# A Minibinder Against Cytochrome c

The starting design was a 91-residue minibinder modelled against cytochrome c from Pseudomonadota. All structures and binding effects described here were predicted by computation, and none was measured.

Target sequence: MKHLTLKVAPILALCVATAHASTPSLTAGRTLYREHCMSCHRADGRGGVHFSHSVSADLRAPGLERTYRHQDALIERAILLGRDQDDAMLNPPMPHWAGRLDRRQVRDVVAYLHTLRADRR

Starting binder: MTLAENIKRTIKFVEDVLKNPEKLSEEQKEALINVLKKMKADVSPDGYFSVSNGYGINSDGEKEKVDEEELKELKSKLSELIDELEAVLKS

In silico complex, binder last:
């Protein structure tokens, strides 16, 4: 009648499930794009809406990808802080999205932007 | 870019649009309405242009010491221009 009260060790793997960034959500990215970006950059991302001395950029791949040197972090910085690939300020009326969209939401938008392709289809 | 420079560029943008508002297409008006909502949030007390203890956040995302009276005047001017353009877009 020896009691070996082996306490079930807590499953250490439980902590792992909460710590990792998931794959960006294209569905969430599309929703955010339509809500926040589409009125200026258009539904297909082609841009070309003029405001006095500025024009909304063409956001379509592969041009966007080349402009930002295939670095999603630079596109994310452009959205959050308004800095282009060369650290120059984007012009008004492009908003600064830091504080309005978090980094996960911006990753979702960027993932969605990669699906907007300037092809002839 | 300093916070004051950023606000001045934004003021200039709204002033330029106000020069010929009758030439705006419906697409441009819809986009501007959305832009103005975001600019209103930026000038609010908790917005992007807010100042705390003499510091604001510049366009690099870094704290910068600011002239609080200058920023108050710039934010007030921008707020007035936002309201003016909104009124024009809704008329």
């Amino acid at each position: 009648m020896k009691h070996l009260t082996l306490k079930v060790a807590p499953i250490l793997a439980l902590c792992v499930a909460t710590a990792h960034a998931s794959t960006p959500s294209l569905t969430a990215g599309r929703t955010l794009y339509r809500e926040h970006c589409m009125s200026c950059h258009r539904a297909d991302g082609r841009g070309g809406v003029h405001f006095s001395h500025s024009v909304s950029a063409d956001l379509r791949a592969p041009g966007l990808e080349r402009t930002y040197r295939h670095q999603d972090a630079l596109i994310e910085r452009a959205i959050l802080l308004g800095r282009d690939q060369d650290d120059a300020m984007l012009n008004p009326p492009m908003p600064h999205w830091a504080g309005r969209l978090d980094r996960r939401q911006v990753r979702d938008v960027v993932a969605y932007l990669h699906t907007l392709r300037a092809d002839r289809r | 870019m300093t916070l004051a420079e950023n606000i001045k560029r934004t003021i200039k943008f709204v002033e330029d649009v106000l020069k010929n508002p009758e030439k705006l297409s419906e697409e441009q008006k819809e986009a501007l309405i959305n832009v103005l909502k975001k600019m209103k949030a930026d000038v609010s007390p908790d917005g992007y242009f807010s100042v705390s203890n003499g510091y604001g956040i510049n366009s690099d995302g870094e704290k910068e010491k600011v002239d609080e009276e200058e920023l108050k005047e710039l934010k007030s001017k921008l707020s007035e221009l936002i309201d003016e353009l909104e009124a024009v877009l809704k008329s």

The binder presented two helices and several loop residues. On its first helix, R9 hydrogen-bonded to target N91, and F13 lay against target F51, P92 and P93. Its second helix ran from a salt bridge between E27 and target R42, past target C40, F51 and P93, to another between D42 and target R100. Binder loops reached target R83, M89 and H96. This design served as the first lead, and each new design was made from, and compared with, the current lead.

## Design 1: S59N

Binder S59, a loop residue, rested against target M89. With S59N, the design scored level with the current lead and was not carried forward. The asparagine kept that contact and added a hydrogen bond to the backbone of target L81, which may only have repaid the cost of displacing water.

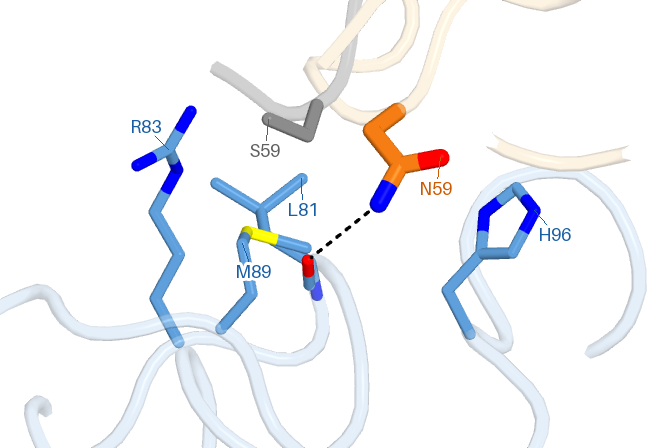
S59N near target L81, R83, M89 and H96, with the old side chain gray, the new one orange and target residues blue. In every panel, a dashed line is a polar contact in that particular model; the text counts only contacts that most of the models share.

## Design 2: R9Y, A31I, L32I

Binder R9 bonded to target N91 and touched P92. On the second helix, binder A31 sat against target C40 and F51, and binder L32 against F51. The design combining R9Y, A31I and L32I scored far below the lead, and no reliable binding arrangement emerged. Lost hydrogen bonding or crowding by the branched isoleucines could each have been responsible.

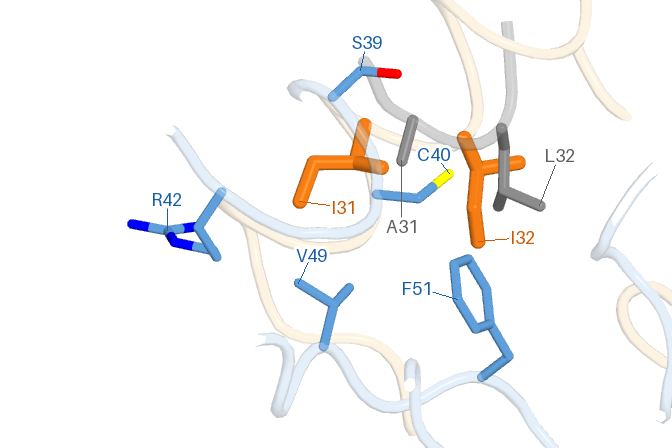
A31I and L32I with target S39, C40, R42, V49 and F51.

## Design 3: K38F, Y48R

K38F replaced a second-helix lysine lying along target P95, W97 and R100, while Y48R replaced a loop tyrosine touching target H96. The pair scored above the lead, and both were carried forward. Binder F38 kept the lysine's partners, and binder R48 hydrogen-bonded to target H96 despite approaching the like charge of target R100. An uncharged ring plausibly suited the proline and tryptophan surface, although the two contributions could not be separated.

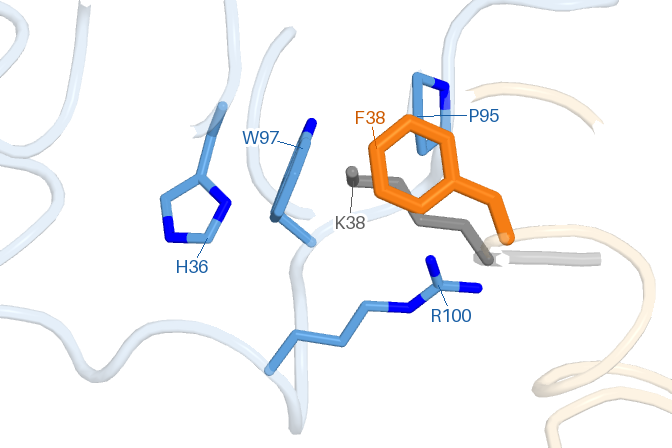
K38F with target H36, P95, W97 and R100.

## Design 4: R9Y, A31F

In the current lead, binder R9 bonded to target N91 and the backbone of L90, and binder A31 still met target C40 and F51. R9Y with A31F scored far below that lead, leaving the binder's placement uncertain. Tyrosine probably could not reproduce arginine's bonds, and phenylalanine may have been too large for the alanine's space.

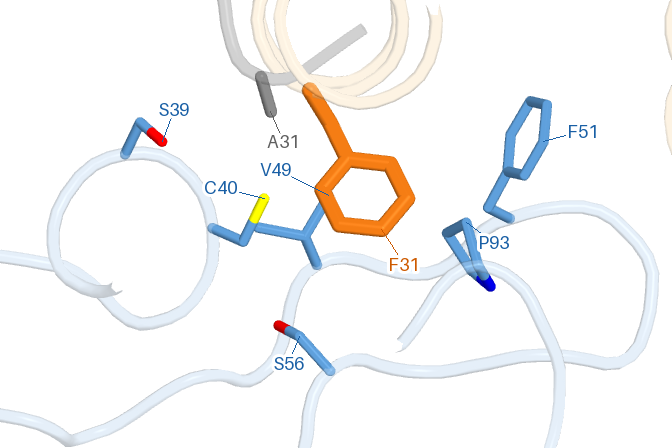
A31F among target S39, C40, V49, F51 and P93.

## Design 5: A41E

Binder A41, on the second helix, had no persistent partner on the target. A41E scored about even with the lead and was set aside. The glutamate formed a salt bridge with target R100, but exposed ion pairs often add little, and this arginine already had a partner in binder D42.

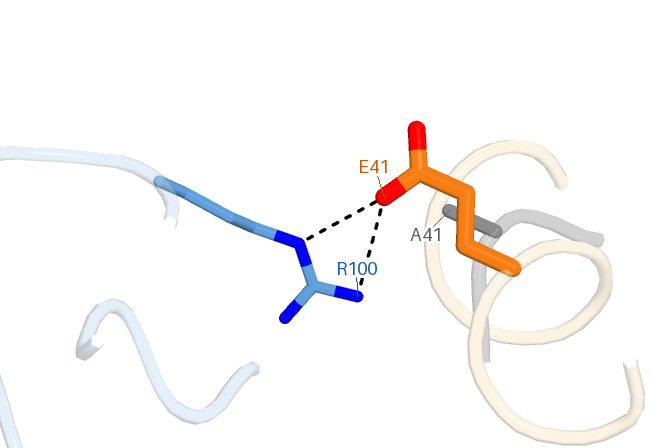
A41E beside target R100.

## Design 6: N34G, R48E, E62K

Binder N34 hydrogen-bonded to target S39, binder R48 bonded to target H96, and binder E62 lay on a strand without lasting target contact. Together, N34G, R48E and E62K scored below the lead. Binder G34 and K62 found no stable partners, and E48 only grazed target G99 and R100. The lost hydrogen bonds probably outweighed any relief of repulsion near R100.

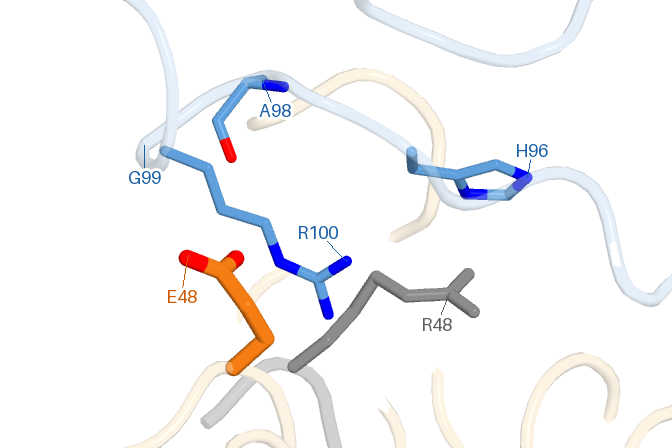
R48E with target H96, A98, G99 and R100.

## Design 7: F13K, D42L

F13K altered the ring lying on target F51, P92 and P93, and D42L altered the aspartate paired with target R100. This design scored far below the lead and yielded no dependable model of the complex. It put a charge against a nonpolar patch and removed one from an ion pair, either of which could have been costly.

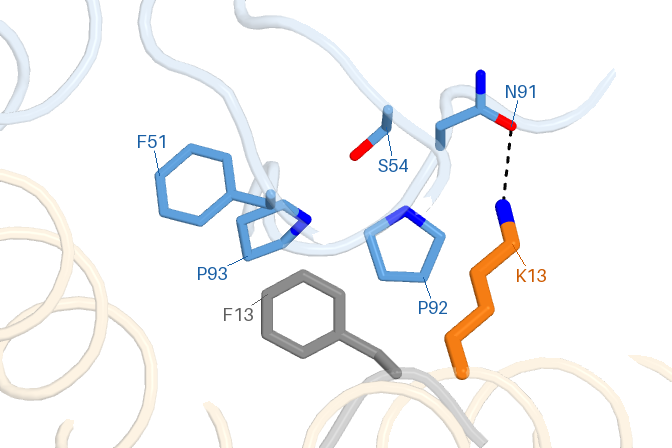
F13K with target F51, S54, N91, P92 and P93.

## Design 8: R48T, D60Q

Two binder loop residues changed through R48T and D60Q: the arginine bonded to target H96 and the aspartate paired with target R83. The result scored below the lead. Binder T48 had no steady partner, and Q60 merely brushed target R83. Threonine presumably lacked the reach, and glutamine the charge, to sustain the original interactions.

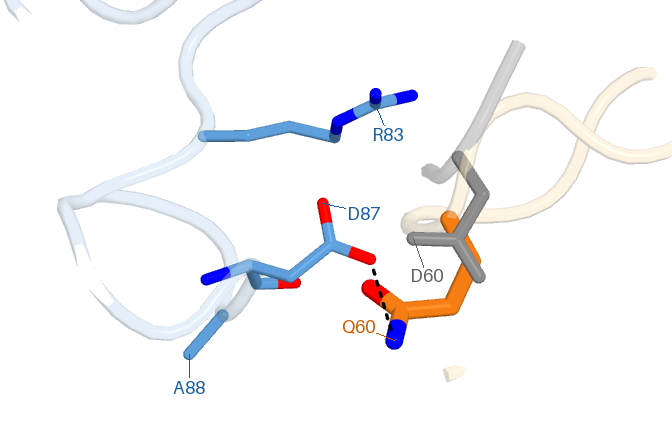
D60Q near target R83, D87 and A88, with the old binder laid onto the new pose.

## Design 9: S59L

S59L placed leucine at the loop position where serine touched target M89. It scored above the current lead and replaced it. The leucine packed against target H96, while binder R48 exchanged its earlier H96 bond for bonds to the backbone of target H96 and A98. Since asparagine had made no difference here, the gain likely came from added nonpolar surface, perhaps helped by the repositioned arginine.

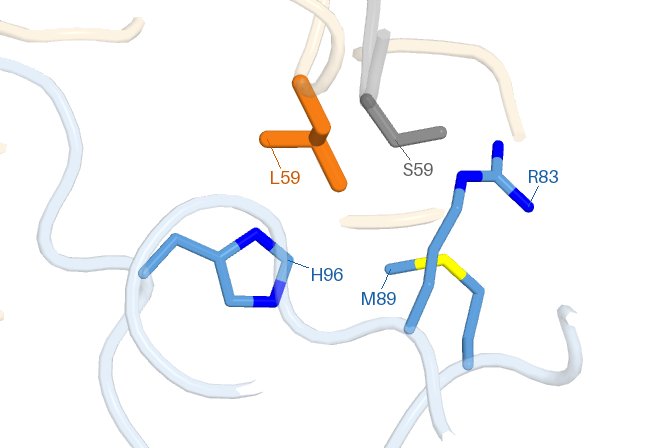
S59L with target R83, M89 and H96.

## Design 10: F13N, V17A

On the binder's first helix, F13 covered target F51, P92 and P93, while V17 just reached target S52. The design with F13N and V17A scored far below the lead, and its position on the target could not be predicted with confidence. Given the valine's marginal contact, exchanging the aromatic ring for a small amide was the likelier cause.

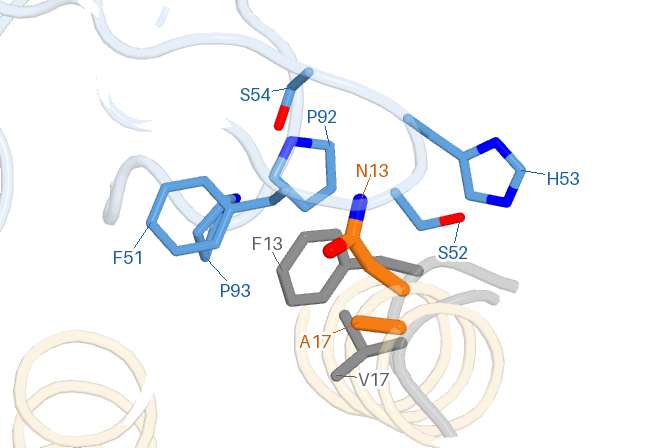
F13N and V17A with target F51, S52, H53, P92 and P93.

## Design 11: F13A, R48K

F13A removed the same ring from target F51, P92 and P93, and R48K replaced the arginine bonded to the backbone of target H96 and A98. The combination scored far below the lead. Binder A13 retained only target P92, K48 scarcely reached target R100, and binder M1 left target M89. Alanine probably left the nonpolar patch underfilled, while lysine lacked arginine's broad array of hydrogen-bond donors.

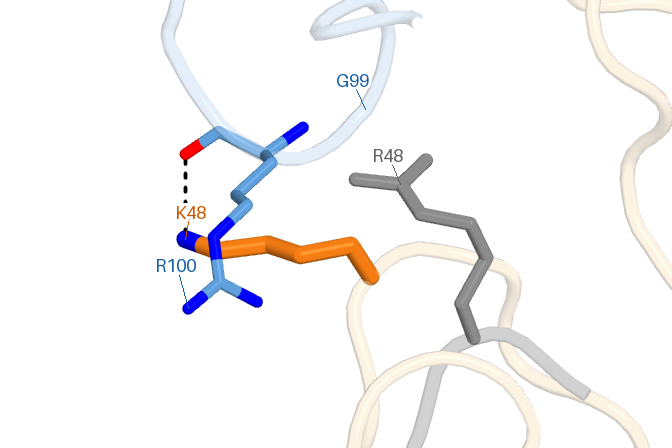
R48K near target G99 and R100, with the old binder laid onto the new pose.

## Design 12: M1R

The binder's terminal M1 lay against target M89. M1R alone scored far below the lead, with no trustworthy placement of the binder. A charged side chain may have been a poor partner for methionine, but that one contact did not readily explain so large a drop.

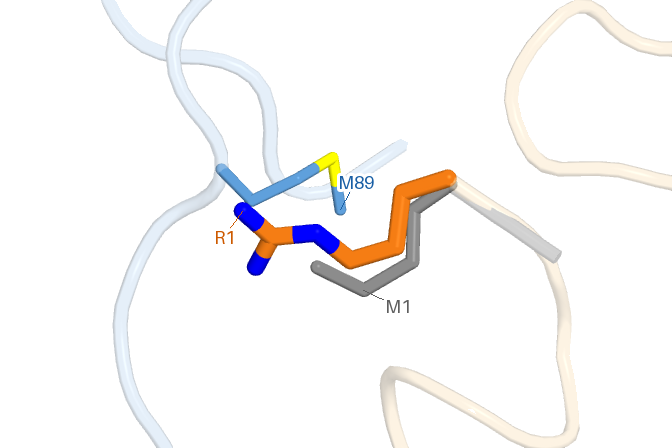
M1R near target M89, with the variant laid onto the earlier design's pose.

## Design 13: A31N

The methyl group of binder A31 nestled against target S39, C40 and F51. With A31N as its only substitution, the design scored far below the lead. The asparagine kept only F51, and binder E27 lost contact with target V49. The site apparently had little room beyond a methyl group, consistent with the earlier designs carrying isoleucine or phenylalanine there.

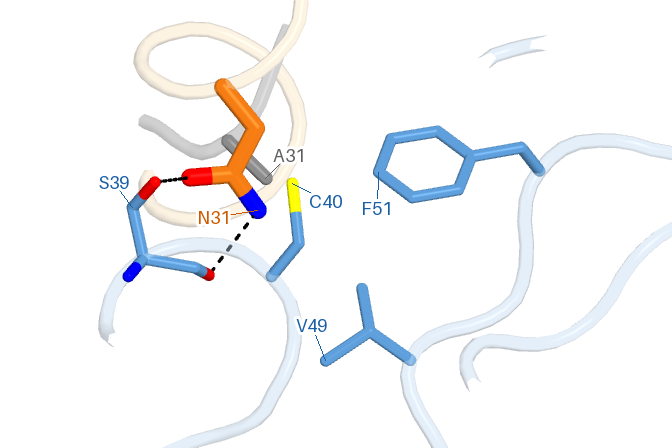
A31N with target S39, C40, V49 and F51.

## Design 14: E27K, L32M

Binder E27 paired with target R42 and touched V49, while binder L32 leaned on target F51. Introducing E27K and L32M gave a design that scored below the lead. Methionine preserved the F51 contact, but lysine found no lasting partner, and binder A31 and N34 lost target C40 and S39, respectively. Reversing the charge opposite target R42 probably loosened this part of the helix.

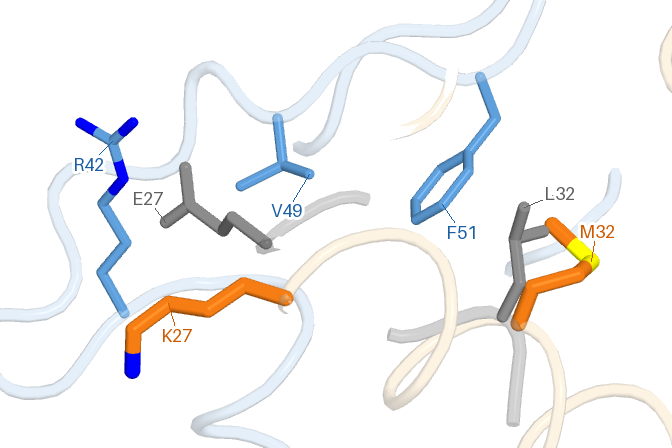
E27K and L32M with target R42, V49 and F51.

## Design 15: L32V, R48K, D60E

L32V, R48K and D60E each preserved chemical class, at binder residues that met target F51, the H96 and A98 backbone, and R83, respectively. The design scored far below the lead. The binder shifted on the target, and although V32 still touched target F51, neither K48 nor E60 held a contact. Side-chain length and shape apparently mattered as well as charge, though no single substitution could be blamed.

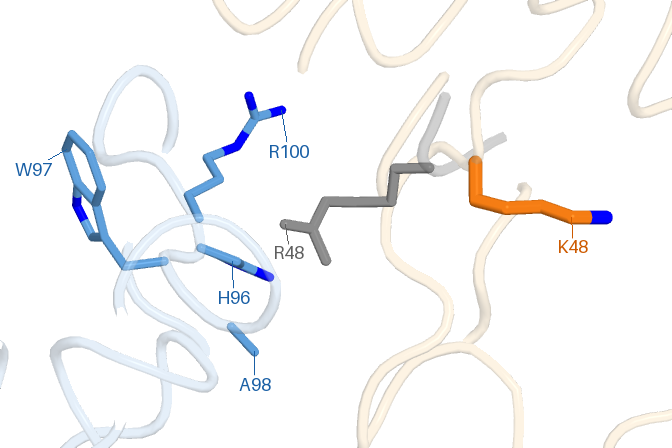
R48K with target H96, W97, A98 and R100.

## Design 16: N6L, F13V

N6L changed a first-helix residue that lightly touched target H96, and F13V changed the ring on target F51, P92 and P93. Together they scored far below the lead. Binder L6 gained target P92, but V13 only skimmed the patch, and binder R9 lost its bond to the target L90 backbone. Valine was nonpolar but probably too small to stand in for phenylalanine.

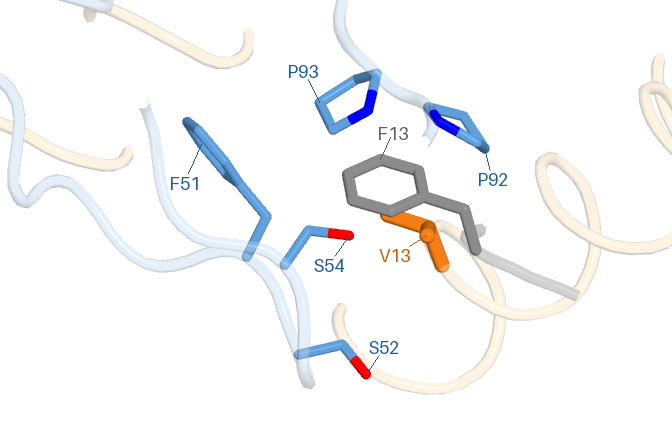
F13V with target F51, S52, S54, P92 and P93.

## Design 17: D16F, L59H, D60Q

Binder D16 grazed target S52 and H53 from the first helix, while in the loop L59 packed against target H96 and D60 paired with target R83. D16F, L59H and D60Q together scored far below the lead. Binder F16 settled on target S52, H59 moved to target M89, and Q60 made only glancing contacts. The loop's loss of its salt bridge and H96 packing, along with binder R48's bond to the H96 backbone, offered a plausible explanation.

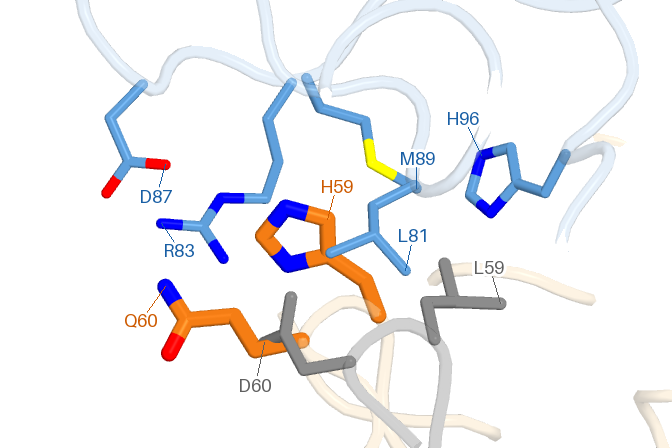
L59H and D60Q with target L81, R83, D87, M89 and H96.

## Design 18: V17S, V35G

V17S and V35G trimmed two helical valines, the first at the edge of target S52 and the second against target P93. This design scored above the lead and became the current lead. Binder S17 and G35 touched those partners only lightly, but binder M39 now packed on target P93 and binder D16 hydrogen-bonded to target H53. Smaller side chains may have let the helices settle differently, although neither substitution was tested alone.

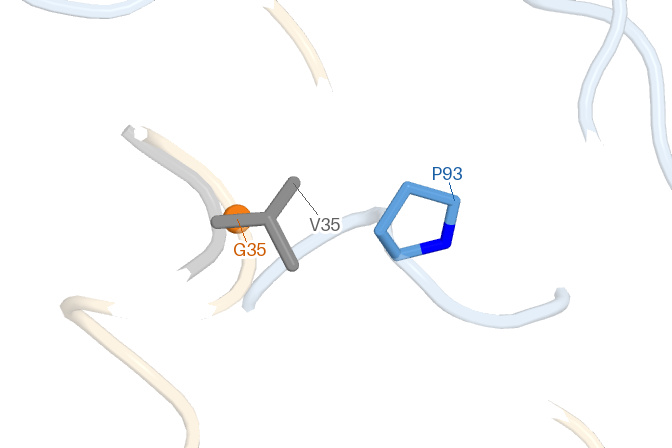
V35G beside target P93.

## Design 19: N6M, N34F, A41E

Binder N6 had slight contact with target H96, N34 bonded to target S39, and A41 just reached target R100. With N6M, N34F and A41E, the design scored above the current lead, and all were kept. Binder M6 brushed target M89, F34 packed against target H36 and W97, and E41 formed a salt bridge with target R100. The aromatic packing was a plausible source of the gain, since A41E had been neutral in an earlier lead, but it was not isolated.

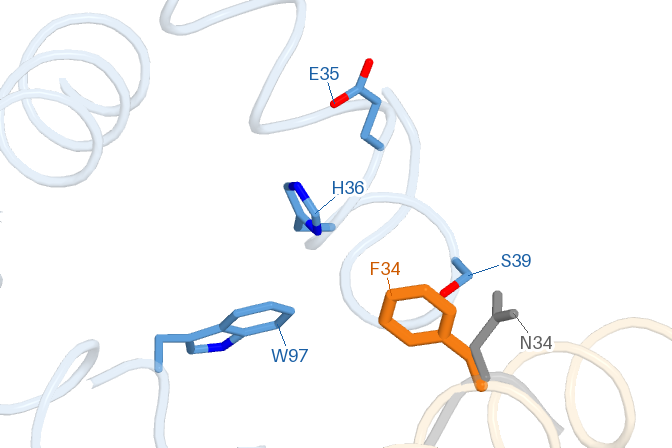
N34F with target E35, H36, S39 and W97.

## The final design

Design 19 was the best overall and scored far above the start, with a confidently predicted interface. It carried N6M, V17S, N34F, V35G, K38F, A41E, Y48R and S59L.

Final binder: MTLAEMIKRTIKFVEDSLKNPEKLSEEQKEALIFGLKFMKEDVSPDGRFSVSNGYGINLDGEKEKVDEEELKELKSKLSELIDELEAVLKS

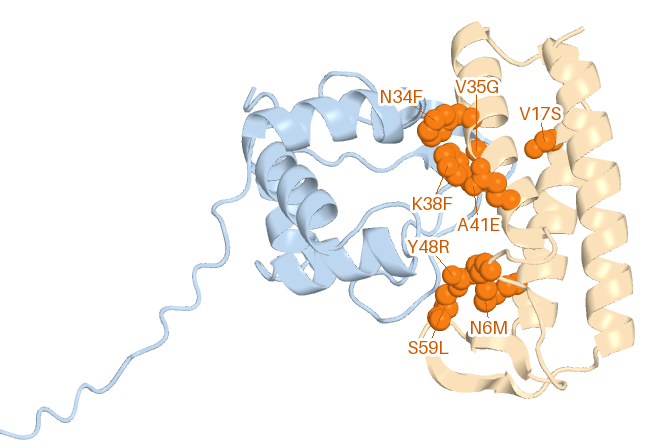
The final complex, with the target pale blue, the binder pale orange and side chains that differ from the start as orange spheres.

## What the target asks of a binder

The predictions favored a nonpolar center with closely matched side-chain sizes. Binder F13 covered target F51, P92 and P93, and every design that replaced it fell sharply, though always alongside another substitution. Binder A31 supplied a small group against target C40 and F51, with L32 beside it and G35 apparently leaving room near target P93. Aromatic rings at binder positions 34 and 38 suited the surface around target W97. Leucine was favored at binder position 59, where it finally lay against target R83 and M89, and methionine was preferred to arginine at position 1.

Around this center, the predictions favored acidic binder residues opposite the target's arginines: E27 for R42, D60 for R83, and D42 for R100, with E41 an addition of uncertain value. Binder arginines at positions 9 and 48 supplied hydrogen bonds near target N91 and H96. Evidence for these polar positions came mostly from combined substitutions.

The changes to avoid, on these predictions, were shrinking or charging binder F13, enlarging A31, placing arginine at position 1, reversing E27, and replacing R48 or D60, even with residues of the same charge. An extra hydrogen bond or salt bridge did not by itself guarantee stronger predicted binding.